The site on PapC, the outer-membrane usher for P pilus assembly, posed a problem of mixed chemistry: greasy side chains on its strands lay beside charged groups, mostly acidic, and a binder had to accommodate both. The binder was a 116-residue nanobody, numbered sequentially rather than by an antibody scheme. All structures and changes in binding were computed, and none was checked by experiment.

Target: MRILKTVTVMGRLVDASGKPLKGHHVINHASRGVSEVDGFFSMELSEKSPTLEVRHDSQLLCQFRLDPTSQRENDVLMVGDLRCHPDTLAEAAYKSEKAS

Starting nanobody: QVQLVESGGGLVRTGGSLRLSCAASGSIFSKAFVKWYRQAPGLQREWIATIFLKGTTVYASSVEGRFTGSRENEETVYLYLNNLEPEDTAVYYCEVRFIPSQERYWGQGTQVTVSS

The two are predicted to dock like this:
Amino acid sequence: MRILKTVTVMGRLVDASGKPLKGHHVINHASRGVSEVDGFFSMELSEKSPTLEVRHDSQLLCQFRLDPTSQRENDVLMVGDLRCHPDTLAEAAYKSEKAS
Amino acid sequence: QVQLVESGGGLVRTGGSLRLSCAASGSIFSKAFVKWYRQAPGLQREWIATIFLKGTTVYASSVEGRFTGSRENEETVYLYLNNLEPEDTAVYYCEVRFIPSQERYWGQGTQVTVSS
């Protein structure tokens, strides 16, 4: 990543019912976080390409397009709960095609 | 250097209540997540609650609805334990996780004993 600026992002990964998802990998480019028992994760987010992929056992389960310009606390982008469900994969891919 | 002290434990009967405290020197809780864990003899440490910077609190299903975490001020966090049952008997620990550094500190724990 040549000139990409990053911001530390923190949030909580949950399933569709709001229960925490432990042990999932949250990935943006070379940055990776691992969700903890309460769903908490932390990692670096590219400001130019701010999509988080969520994987478990190497399988892509969901993804999220974040807004890196959102208000920060202590230099951290706090994104709250991210509800992981497969519809987020279709929406991101579909949205990218339609925006062209 | 951060020193954490848990307190407020004790012996209570089933159905009783306690208020645990996690206190620290300095004004650290404005810059830290607080997590509560407990460990019963012979068992693995169990996460029970997390109090995030803005006061959002999440709970393990085993204690949801019975335990309430709150921030009192920049030096003290509480965990209210209600409707206690014998299985809640454990040493309760607070962990402080600083943001953004993510340094972690633990207290020495406070004993909760629930009798039938």

The target presented hydrophobic M10, F40, V76 and M78, acidic E36, D38 and E73, and basic R12. Each step altered the reference, the best nanobody so far, and was compared with it.

The first step, K54L/V58I, changed nanobody CDR2, where K54 formed a salt bridge with target E73 and V58 rested against target R12. Predicted binding was reduced. The variant could not be placed reliably, possibly because leucine cannot pair with a carboxylate, although V58I may have contributed.

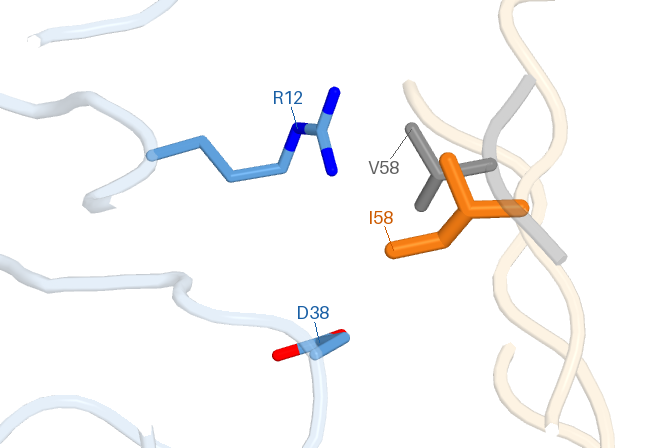
V58I near target R12 and D38, with the old side chain gray, the new one orange and target residues blue. Here and below, any dashes link polar atoms that lie close in one sampled model; a bond that most other predictions lack is treated as absent in the text.

F33G removed the CDR1 ring that lay against target F40 and M78. The nanobody was expected to attach less firmly. Its placement became uncertain; glycine presumably left the hydrophobic patch uncovered and loosened the backbone.

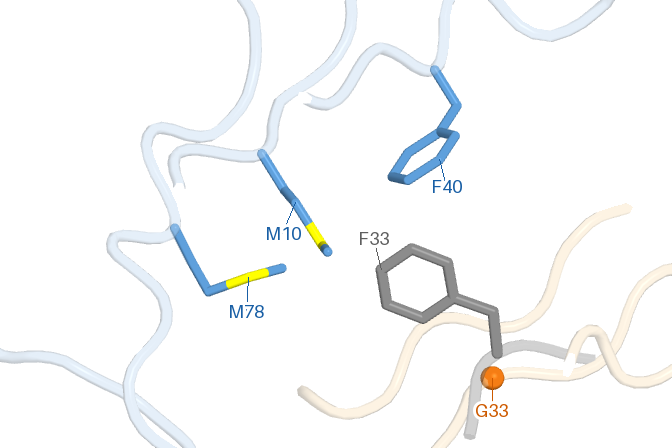
F33G overlaid on the reference pose, with target M10, F40 and M78.

F33Y/T50F added a hydroxyl to that ring and replaced CDR2 T50, which hydrogen-bonded to target D38. The pair made modelled binding much weaker, and no dependable arrangement emerged. Phenylalanine cannot supply that hydrogen bond, and either larger side chain may have crowded the interface.

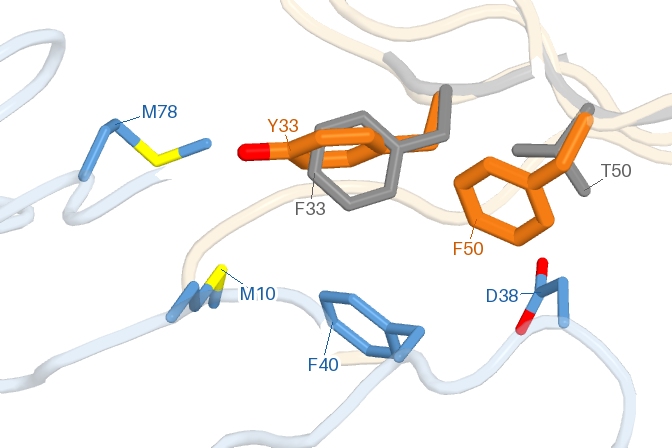
F33Y/T50F overlaid on the reference pose, with target M10, D38, F40 and M78.

In F52Y/L53R/R97K, the old F52 contacted target R12 and F40, L53 grazed E73 and N74, and CDR3 R97 formed a salt bridge with E36. Predicted binding was far worse. With no trustworthy complex to inspect, the loss could not be assigned to any one substitution.

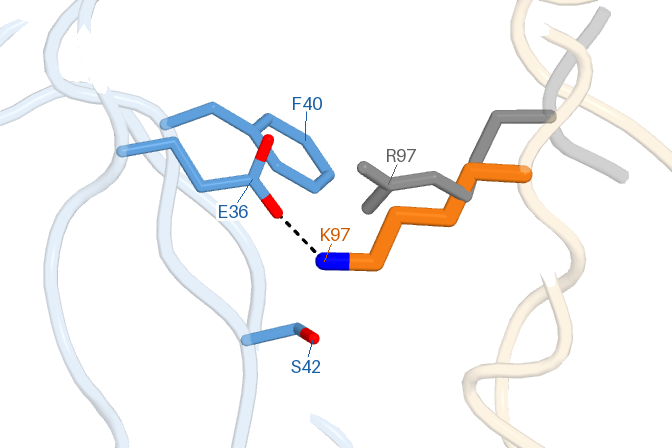
R97K beside target E36, F40 and S42.

F33N put a small amide in place of the ring touching target F40 and M78. Computed binding fell sharply, and the orientation was unresolved. A polar group probably made a poor partner for these nonpolar side chains.

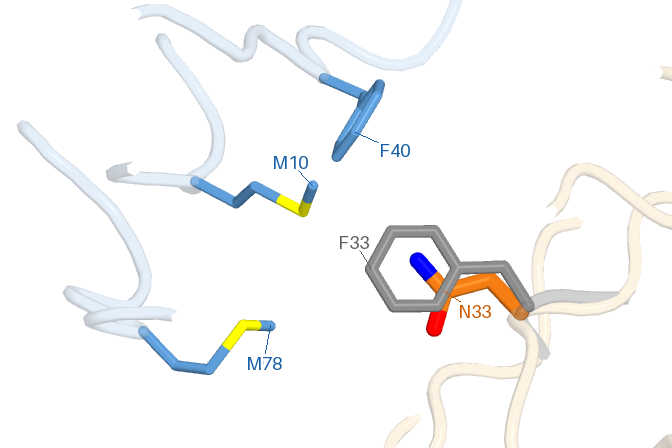
F33N overlaid on the reference pose, with target M10, F40 and M78.

K35H/V58E replaced the CDR1 lysine bridging target E36 and D38, along with the valine beside R12. This nanobody was predicted to attach far less firmly and had no well-defined position. Histidine is shorter and mostly neutral, so it probably served the acids poorly, while glutamate may have been repelled by D38.

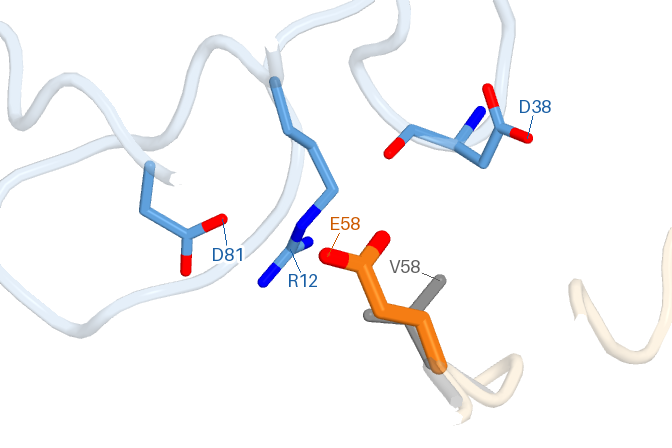
V58E overlaid on the reference pose, with target R12, D38 and D81.

F52L/L53V shrank the ring against target R12 and F40 and the leucine at the edge of E73 and N74. Together they made expected binding much weaker. The complex was uncertain, but losing a flat aromatic face, well suited to both arginine and phenylalanine, was a plausible cause.

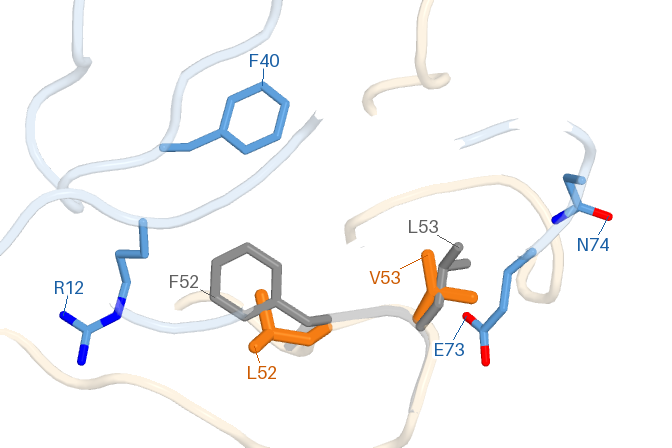
F52L/L53V overlaid on the reference pose, with target R12, F40, E73 and N74.

P100N replaced a CDR3 proline that only brushed target M10, N74 and V76. Modelled binding was worse, with no reliable placement. Such light contacts explained little; the proline may instead have held the loop in shape.

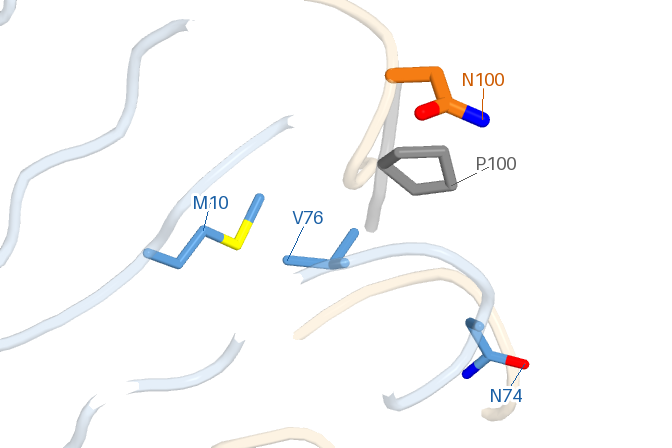
P100N near target M10, N74 and V76.

F33L/R97V/R104L exchanged the ring on target F40 and M78 and both CDR3 arginines paired with E36. Predicted binding was greatly reduced, and the docking geometry was unclear. Removing both charges may have left E36 undercompensated, though F33L could also have been responsible.

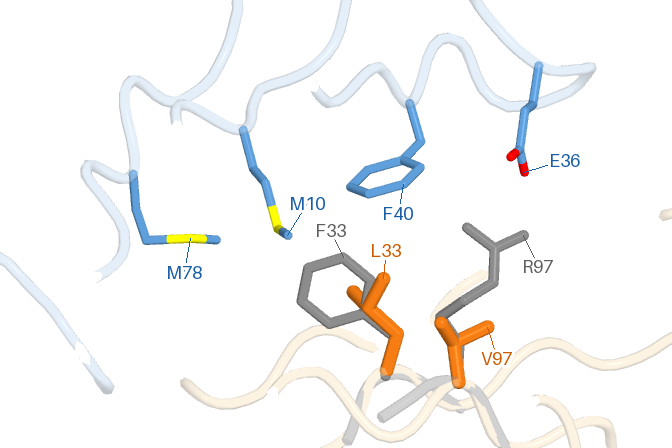
F33L and R97V overlaid on the reference pose, with target M10, E36, F40 and M78.

I99W enlarged the CDR3 residue that sat on target M10 and V76. The variant was expected to hold the target much less firmly. No credible arrangement was found, suggesting that the indole was too bulky for the space isoleucine filled.

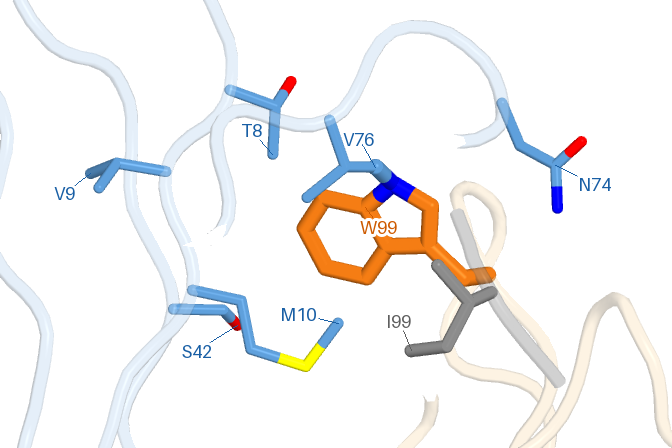
I99W among target T8, M10, S42, N74 and V76.

R97I alone removed an arginine paired with target E36. It made predicted binding stronger, and the variant became the reference. I97 kept no persistent target contact, but nanobody K35 now also packed against D38. Because K35 and R104 still served E36, the arginine may have been surplus charge, and a β-branched residue may have steadied the base of CDR3.

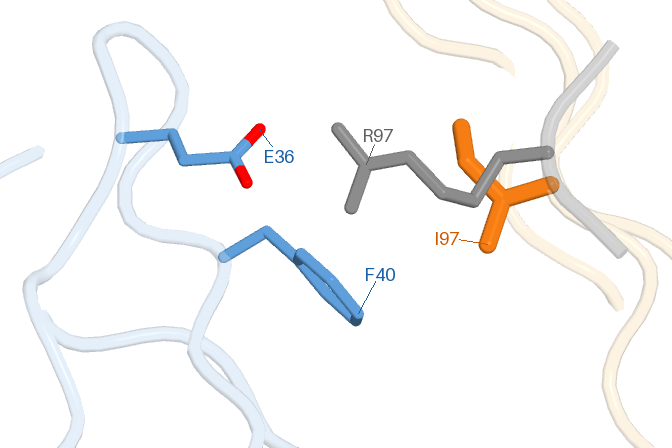
R97I beside target E36 and F40.

F33S/K35R/T50Q altered the ring, now touching target M10 as well as F40 and M78, the lysine between E36 and D38, and the threonine bonded to D38. Computed binding was far worse, and the nanobody could not be positioned with confidence. Serine probably gave up hydrophobic cover, while the longer polar residues may have fitted poorly around D38.

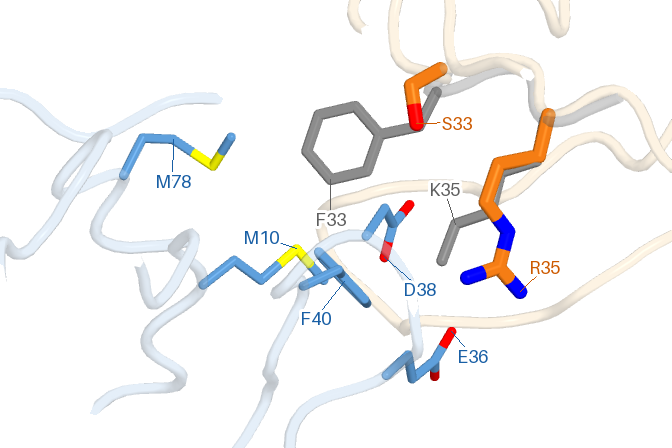
K35R and F33S overlaid on the reference pose, with target M10, E36, D38, F40 and M78.

F52Y/V58A changed the CDR2 residues resting on target R12. Predicted binding dropped steeply. Both Y52 and A58 still touched R12, so the contacts did not explain the loss.

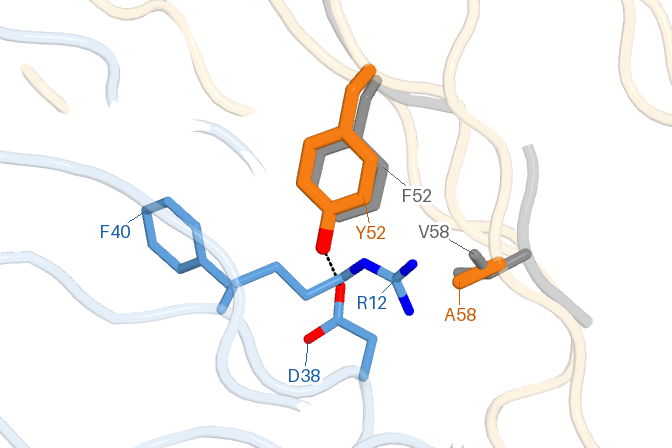
F52Y/V58A with target R12, D38 and F40.

I99Y introduced a phenol where isoleucine met target M10 and V76. The nanobody was predicted to attach much less firmly. Y99 kept M10 but traded V76 for F40 and S42, and nanobody Q102 lost its contact with M10 and its hydrogen bond to S42. As with tryptophan, the ring appeared too large, here displacing a useful neighbor.

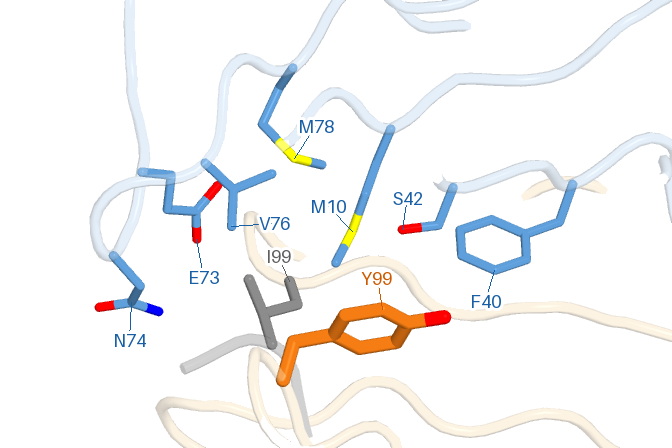
I99Y among target M10, F40, S42, V76 and M78.

F29L/L53Y combined a CDR1 position lacking steady target contact with the leucine that skimmed target E73. The pair made modelled binding stronger and was carried forward. L29 remained out of contact, whereas Y53 lay against E73 and nanobody F52 regained contact with F40. The broader ring may have filled out this edge, although an indirect effect of F29L could not be excluded.

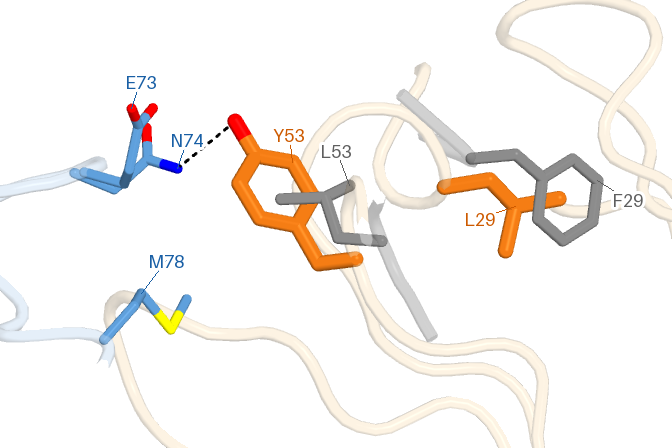
L53Y and F29L, with target E73, N74 and M78.

F33M/T56P/S101T replaced the ring on target M10, F40 and M78, plus CDR2 and CDR3 residues with no lasting target contact. Expected binding was better, and all three entered the reference. M33 touched only F40, P56 and T101 made no steady contact, and nanobody K54 settled against E73. Flexible methionine may have preserved enough hydrophobic cover while proline stiffened CDR2, but their shares were not separable.

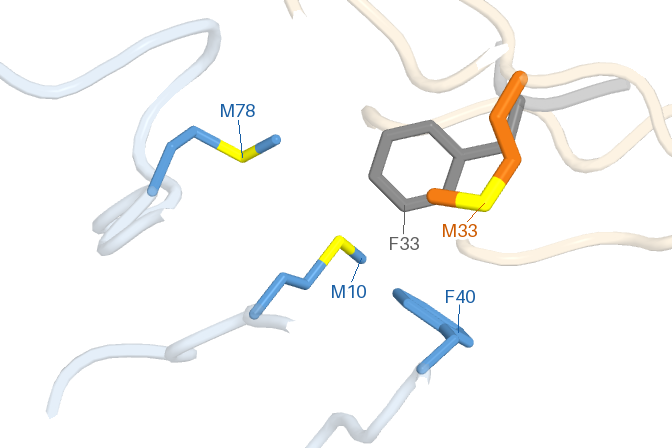
F33M with target M10, F40 and M78.

Y53F/V58T removed the hydroxyl from the ring on target E73 and made polar a valine that now just grazed R12 and D38. Predicted binding was reduced, so the reference stood. F53 touched E73 and M78, and T58 met R12, but nanobody F52 lost a contact it had acquired with D38. That shift, or the missing hydroxyl near an acid, may have outweighed the added packing.

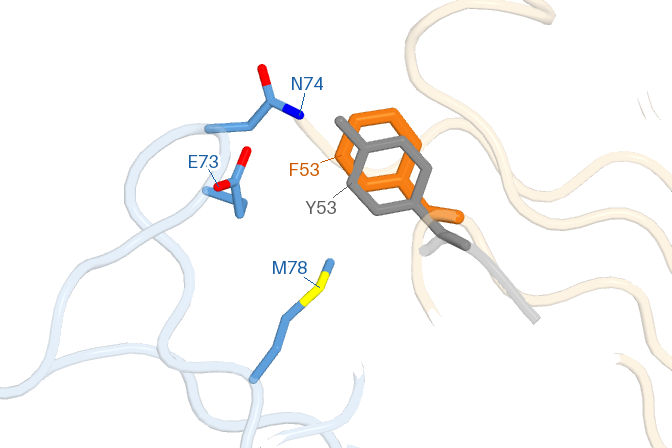
Y53F with target E73, N74 and M78.

The best design carried F29L/F33M/L53Y/T56P/R97I/S101T and was predicted to bind far better than the starting nanobody. In its confidently modelled interface, nanobody K31 also hydrogen-bonded to target N74.

Best nanobody: QVQLVESGGGLVRTGGSLRLSCAASGSILSKAMVKWYRQAPGLQREWIATIFYKGPTVYASSVEGRFTGSRENEETVYLYLNNLEPEDTAVYYCEVIFIPTQERYWGQGTQVTVSS

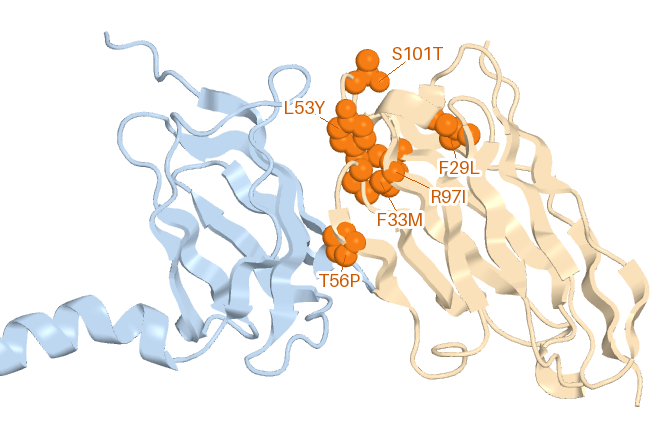
The whole final complex, with the target pale blue, the nanobody pale orange and side chains that differ from the start as orange spheres.

Overall, the predictions favored selective charge pairing with the target's acids: nanobody K35 with E36 and D38, R104 with E36, and K54 with E73. T50 supplied a hydrogen bond to D38, and framework W47 covered V37 and D38. Variants altering K35, T50, K54 or R104 all fared worse, though always with other substitutions present. More positive charge was not necessarily better, since isoleucine at 97 was preferred to a salt-bridging arginine.

On the hydrophobic surface, the predictions favored well-fitted nonpolar side chains: methionine or phenylalanine at nanobody position 33 against target F40, F52 across R12 and F40, and compact I99 on M10 and V76, leaving room for Q102 to bond with S42. At the rim, the preferred design had Y53 against target E73 and P100 beside N74. The clearest substitutions to avoid, each tested alone, were glycine or asparagine at 33, large aromatics at 99 and asparagine in place of P100.